Side-chain edits in a nanobody designed against a STAS/SEC14 domain protein

The target is a STAS/SEC14 domain-containing protein from Flavobacteriaceae, and the sequence used may be a single domain of it. The site is a largely hydrophobic helical surface with charged and loop residues alongside. All structures and binding effects described here are predicted by computation, and none is measured.

Target sequence: MSKHVILDFAKITIQECFMIEEINKGVHLTPKHHKTLGKVCSKYFSSTPFIIISHRINSYSVDPIVHKKASENKNLMGFAVVASAPVARANAELEKLFLKKPFEIFETLNEAILWGEEIINTSSDTAT

Starting nanobody sequence: EVQLVESGGGLVQAGGSLRLSCVASGISLRGRILAWYRQPPGNERDWVATIVDSMIGYADSVKGRFTVSRDNAKNTLYLQMNSLEPEDTATYYCWDFGLDIWGQGTLVTVSS

Folding the sequences together gives this model.
Amino acid sequence: MSKHVILDFAKITIQECFMIEEINKGVHLTPKHHKTLGKVCSKYFSSTPFIIISHRINSYSVDPIVHKKASENKNLMGFAVVASAPVARANAELEKLFLKKPFEIFETLNEAILWGEEIINTSSDTAT
Amino acid sequence: EVQLVESGGGLVQAGGSLRLSCVASGISLRGRILAWYRQPPGNERDWVATIVDSMIGYADSVKGRFTVSRDNAKNTLYLQMNSLEPEDTATYYCWDFGLDIWGQGTLVTVSS
Repeated sequence: MSKHVILDFAKITIQECFMIEEINKGVHLTPKHHKTLGKVCSKYFSSTPFIIISHRINSYSVDPIVHKKASENKNLMGFAVVASAPVARANAELEKLFLKKPFEIFETLNEAILWGEEIINTSSDTAT
Repeated sequence: EVQLVESGGGLVQAGGSLRLSCVASGISLRGRILAWYRQPPGNERDWVATIVDSMIGYADSVKGRFTVSRDNAKNTLYLQMNSLEPEDTATYYCWDFGLDIWGQGTLVTVSS
């Protein structure tokens, strides 16, 4: 079952291998916010491979260094952005430059989930 | 040795303008992912602007007032700051993402 975490700047849904982030309108995501999200990741995923999905239903901005710091988490296997507005997609393309992990932009949440499942299944099944 | 050196900071009245420079040595800035950050007194470093070739991004707080540019012939990154506000007071740093190196910073003070 999914679990929900309400933060003062975001709503997080934890679902299987996914951390689905919905950041509140007008937030500027900083390294301080990243530390808080990291605590949520540690609680639910600890040493387990996982995918972040940034579900951009609200307009917000991200300090690019947040993605550099996220790259340091060895259990983060991929980062998906779900955004349909052209401006939001363009901003995500700039952010993609700063993440040293698989990073893709999708129009729908279902596309992002399928993509993340493929990454997780491929990385875990190659040993079998 | 690769170095980034910022200059052009100083004291300016609100509404004024300054142009900051970041001169690189030991590496060409051409094609690199470069950014300006600032650290207000007693606060963490905040992102200001990013430039990669023709792709440019700005923090919302500076959009429309600040312009980042690069002169490859002079191996210099610039930040043109217009309509300065007291909240823009900070030490300004340039950053090369690929090498993860920072300049030593240049102080900008905006008085009311």

Residues are numbered sequentially along each chain, not by an antibody scheme. In the starting model, the nanobody's framework residues Tyr37, Trp47 and Trp102 cover target Asp63, Pro64 and Ile65. CDR1 and CDR2 meet target Leu94, Leu97 and Phe98, while CDR3 reaches Ile65, Lys68, Phe98 and Lys100. Every edit is to the nanobody, and each mutant is made from and compared with the running best, initially the starting design.

The first mutant, Val52Ala, shortens a CDR2 residue that rests against target Leu97. Predicted affinity is higher, and the edit is carried forward. Ala52 only grazes that leucine, but nanobody Thr50 gains contact with target Leu94. The smaller side chain may let CDR2 settle more closely against the helix.

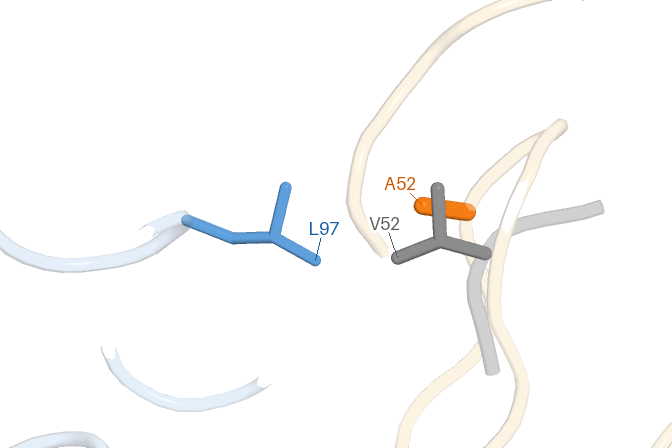
Val52Ala beside target Leu97, with the old side chain gray, the new one orange and target residues blue, as in all close-ups. Only one of the repeated predictions is pictured each time, with dashes for its possible hydrogen bonds; the text follows the consensus of the predictions, so the two can differ.

The next mutant combines Thr50Met in CDR2 with Phe97Leu in CDR3. Thr50 touches target Leu94 and Phe98, and Phe97 touches target Lys68, Phe98 and Lys100. The pair raises predicted affinity, and both edits join the running best. Met50 keeps the threonine's partners, while nanobody Leu97 keeps Lys68 and Phe98 but not Lys100. Elsewhere, nanobody Ile33 loses its packing, and framework Asp46 gains a hydrogen bond to target His28 while approaching the like-charged Asp63. This comparison alone cannot credit either edit.

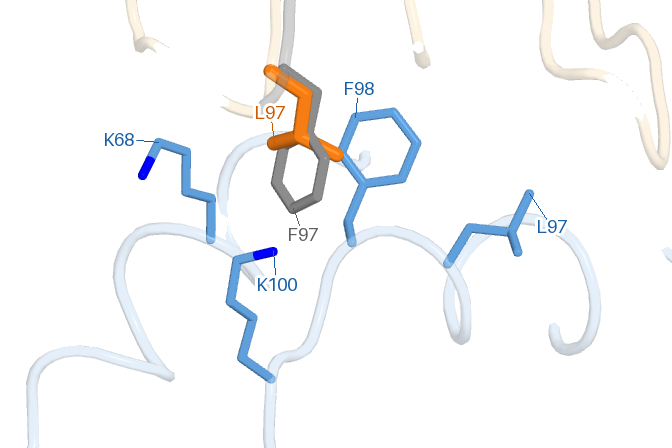
Phe97Leu with target Lys68, Leu97, Phe98 and Lys100.

Leu97Phe restores the ring where the nanobody's leucine meets target Lys68 and Phe98. Predicted affinity is lower, so the leucine stays. Phe97 regains target Lys100 and nanobody Ile33 regains Phe98, but nanobody Trp47 loses Asp63. A compact aliphatic side chain seems to fit better here, even though the ring reaches further.

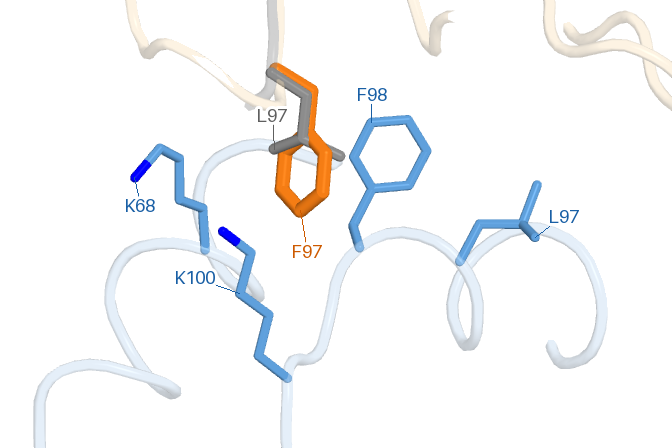
Leu97Phe with target Lys68, Leu97, Phe98 and Lys100.

Met55Lys changes a CDR2 residue that now lies across target Glu93, Leu94 and Leu97. The result is a much lower predicted affinity. Lys55 forms a salt bridge with Glu93 and still touches both leucines, but nanobody Tyr37 loses target Ile65, and the Asp46 hydrogen bond disappears. The salt bridge probably does not repay the cost of placing a charge against the leucines.

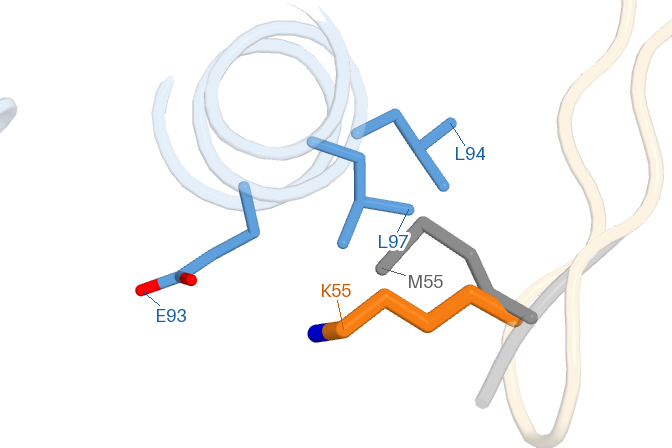
Met55Lys with target Glu93, Leu94 and Leu97.

Ile33Met in CDR1 and Ser54Asn in CDR2 together replace residues that only brush target Leu97. Predicted affinity falls sharply. The mutant cannot be placed reliably on the target, so neither its contacts nor the edit responsible can be identified.

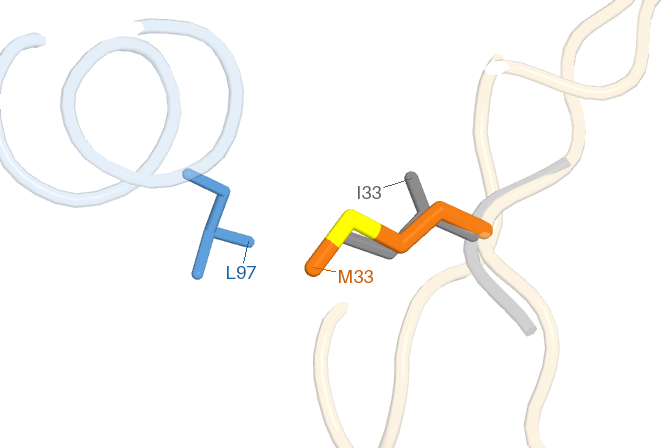
Ile33Met with target Leu97.

Ser54Pro is paired with Leu97Tyr. The serine skims target Leu97, and the nanobody's leucine sits against target Lys68 and Phe98. Predicted affinity is far lower, with no dependable model of the complex. Proline could distort CDR2, and tyrosine could share phenylalanine's poorer fit, but these effects are not separated.

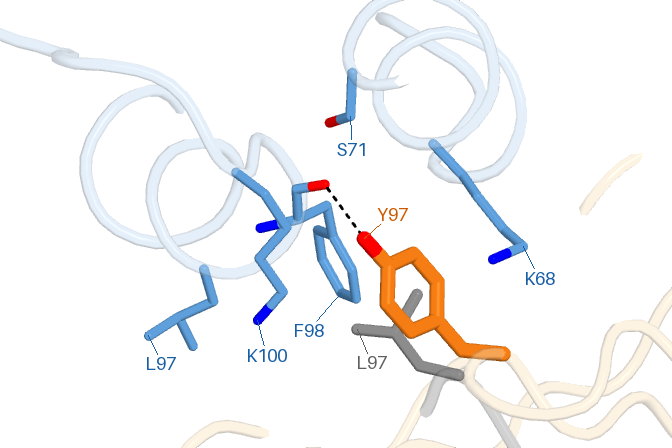
Leu97Tyr with target Lys68, Ser71, Leu97, Phe98 and Lys100.

Gly57Gln adds a side chain to a CDR2 position in marginal contact with target Leu94. This edit greatly lowers predicted affinity and leaves the binding arrangement uncertain. The position may have little room, or may need a backbone shape that glycine adopts most easily.

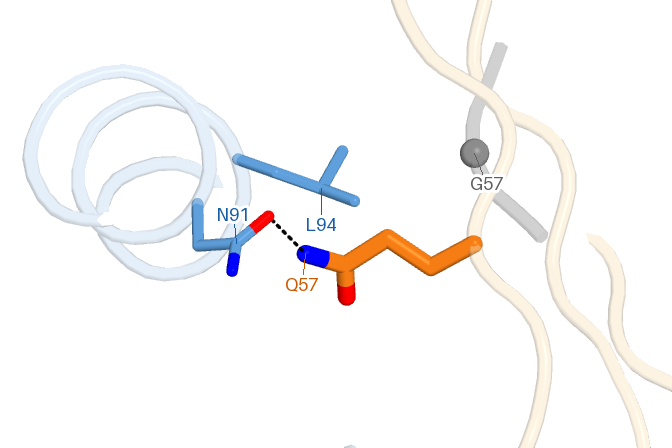
Gly57Gln with target Asn91 and Leu94.

Trp95Arg replaces the CDR3 ring that spans target Ile65, Lys68 and Phe98. A large drop in predicted affinity follows, and no trustworthy placement emerges. Arginine presumably cannot replace the broad nonpolar face of tryptophan, and it would bring a positive charge near Lys68.

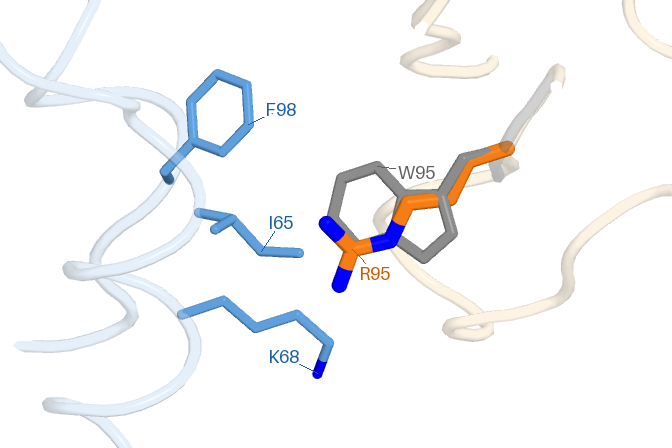
Trp95Arg, laid onto the earlier design's pose, with target Ile65, Lys68 and Phe98.

Ile56Leu alters a CDR2 residue with no consistent target contact. Predicted affinity is much lower. Leu56 just reaches target Leu94, while nanobody Met50 loses that residue and Asp46 loses His28. The isoleucine may support the loop's shape, although the contacts do not explain so large an effect.

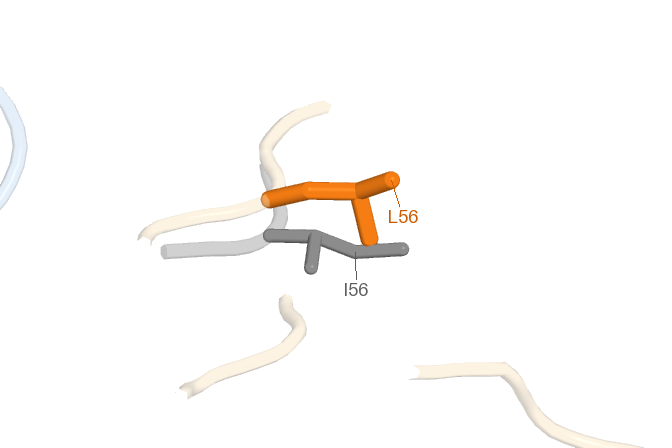
Ile56Leu, with no target residue close enough to be drawn.

Leu97Glu puts an acid in place of the CDR3 leucine that contacts target Lys68 and Phe98. The mutant falls far below the running best in predicted affinity. Glu97 forms salt bridges with both Lys68 and Lys100, makes a backbone hydrogen bond to Lys68 and still touches Phe98. However, nanobody Met50 loses Leu94 and Asp46 loses His28. Exposed salt bridges often contribute little, and a carboxylate is probably a poor neighbor for Phe98.

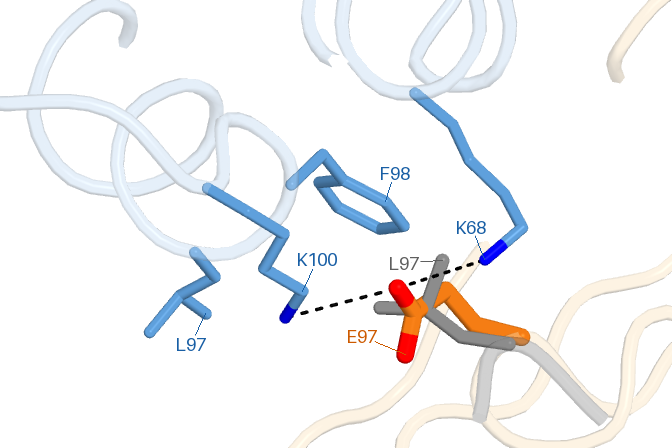
Leu97Glu with target Lys68, Leu97, Phe98 and Lys100.

Met55Arg is combined with Leu97Phe, changing the nanobody's contacts with target Glu93, Leu94 and Leu97 and with Lys68 and Phe98, respectively. Predicted affinity is far lower. Arg55 touches Glu93 and Leu94 but loses target Leu97, Phe97 again reaches Lys100, and the Asp46 hydrogen bond is lost. Since Leu97Phe alone costs less, arginine likely adds to the loss, consistent with the lysine result.

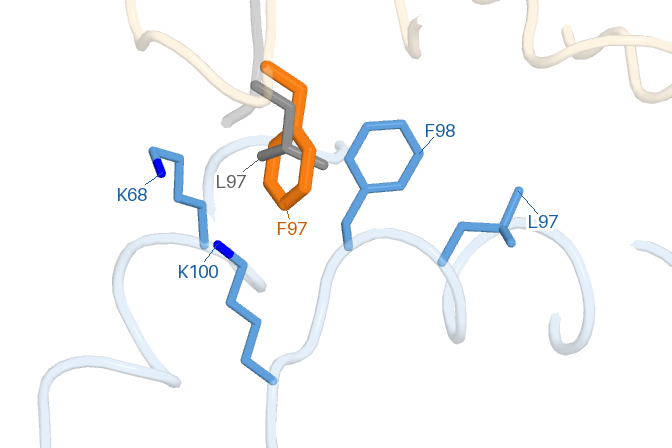
Leu97Phe with target Lys68, Leu97, Phe98 and Lys100.

Another mutant joins Gly57Arg, at the fringe of target Leu94, to Leu97Phe, beside target Lys68 and Phe98. Here too, predicted affinity drops steeply. Arg57 lies against Leu94, and Phe97 adds a backbone hydrogen bond to Lys68, but nanobody Asp46 and Trp47 lose His28 and Asp63, respectively. The drop exceeds that from Leu97Phe alone, again suggesting that position 57 tolerates long side chains poorly.

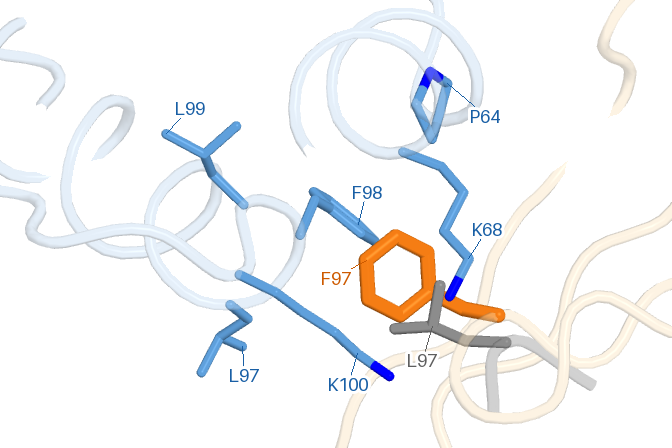
Leu97Phe with target Pro64, Lys68, Leu97, Phe98, Leu99 and Lys100.

Ile33Leu and Asp100Met are tested together. Ile33 grazes target Leu97, and Asp100 in CDR3 rests against target Lys68. Predicted affinity is much lower, and the complex is not modelled with confidence. Removing a negative charge beside the lysine may matter, but the CDR1 edit could equally be responsible.

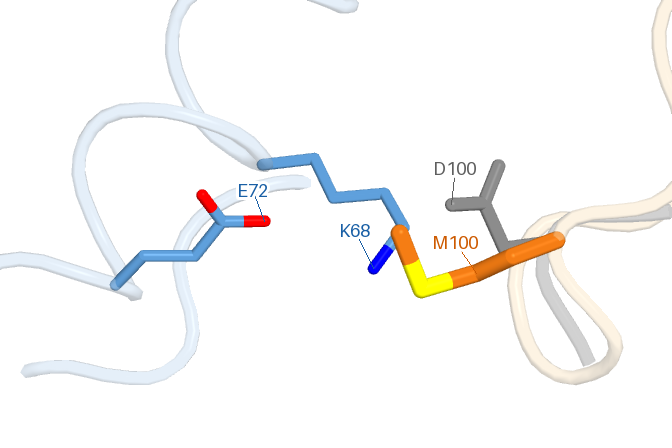
Asp100Met, laid onto the earlier design's pose, with target Lys68 and Glu72.

Ser54Leu with Met55Gly enlarges a residue that skims target Leu97 and removes the side chain covering target Glu93, Leu94 and Leu97. The combination gives a far lower predicted affinity. Leu54 takes over the methionine's partners, Gly55 retains only a faint contact with Leu94, and nanobody Asp46 loses His28. Covering the same patch from the adjacent position is apparently not equivalent, perhaps because the loop changes shape.

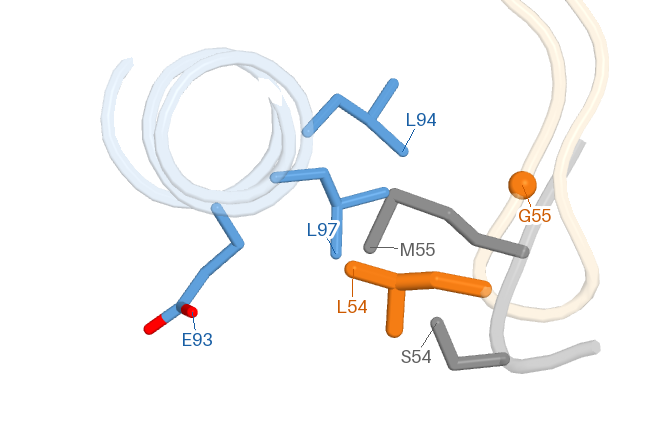
Met55Gly and Ser54Leu with target Glu93, Leu94 and Leu97.

Ser54Gly accompanies Trp95Tyr. The serine lightly touches target Leu97, whereas the tryptophan bridges target Ile65, Lys68 and Phe98. Predicted affinity is again much lower. Gly54 has no stable contact, and Tyr95 keeps only Ile65. The smaller ring's shorter reach is a plausible cause, though the glycine may contribute.

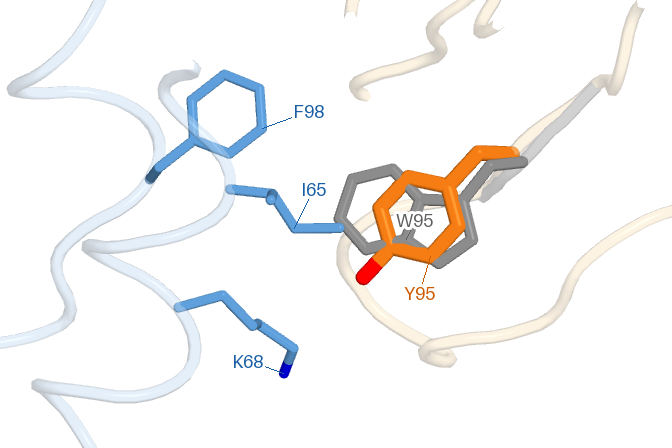
Trp95Tyr with target Ile65, Lys68 and Phe98.

Ala52Asp changes the small CDR2 residue at the edge of target Leu97. It lowers predicted affinity by a wide margin. Asp52 makes the same glancing contact, so the contacts offer no explanation. A larger, charged group beside a leucine may be costly at a position that already prefers alanine to valine.

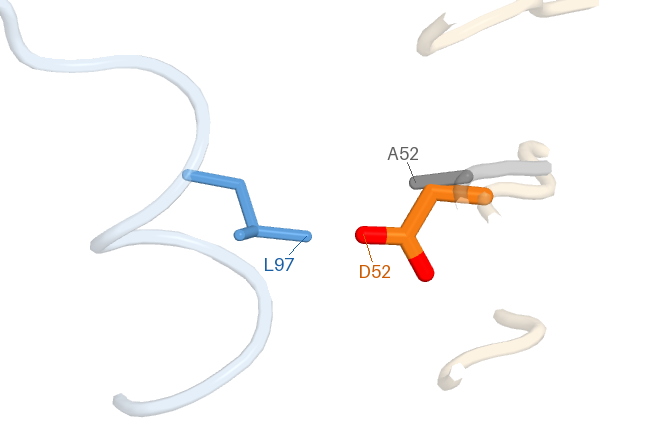
Ala52Asp with target Leu97.

Met50Thr returns the original residue to the CDR2 position touching target Leu94 and Phe98. Predicted affinity is essentially unchanged, and the running best keeps methionine. Thr50 contacts the same residues. Together with the Leu97Phe result, this points to Phe97Leu as the source of the earlier paired gain.

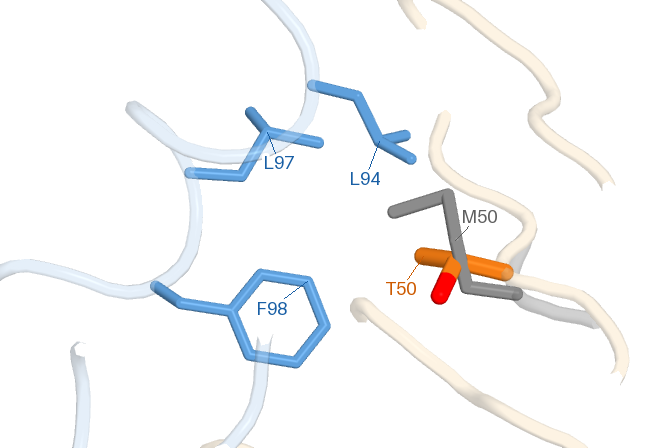
Met50Thr with target Leu94, Leu97 and Phe98.

The best design overall carries Val52Ala, Thr50Met and Phe97Leu. Its predicted affinity is far higher than that of the starting design, and its interface is modelled with moderate confidence.

Final nanobody sequence: EVQLVESGGGLVQAGGSLRLSCVASGISLRGRILAWYRQPPGNERDWVAMIADSMIGYADSVKGRFTVSRDNAKNTLYLQMNSLEPEDTATYYCWDLGLDIWGQGTLVTVSS

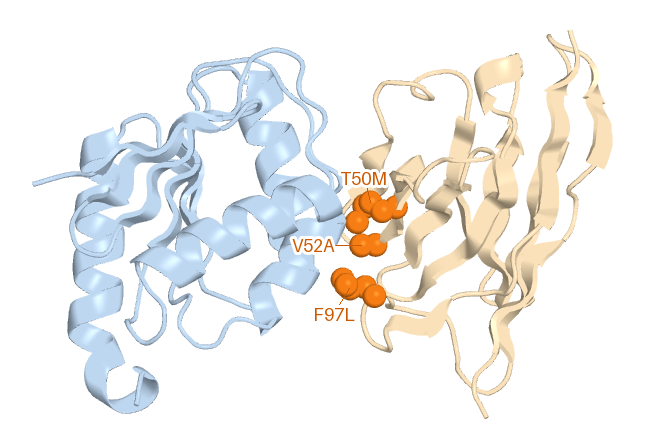
The whole final complex, with the target pale blue, the nanobody pale orange and side chains that differ from the start as orange spheres.

For this target, the predictions favor closely fitting nonpolar side chains over Ile65, Leu94, Leu97 and Phe98. On the nanobody, that means a broad tryptophan at 95, a compact leucine at 97, a long uncharged methionine at 55 and a small alanine at 52, while 50 accepts methionine or threonine. Framework Tyr37, Asp46, Trp47 and Trp102 complete the modelled interface around target His28 and Asp63 to Ile65, although no edit tests them.

The predictions also favor keeping nanobody Gly57 and Ile56 despite their minimal contact. Ile33, Ser54 and Asp100 are changed only in pairs, all unfavorable, so their individual needs remain uncertain. The changes to avoid are aromatic bulk at 97, long side chains at 57, and charges at 52, 55, 95 or 97, even where they form salt bridges with target Glu93, Lys68 or Lys100.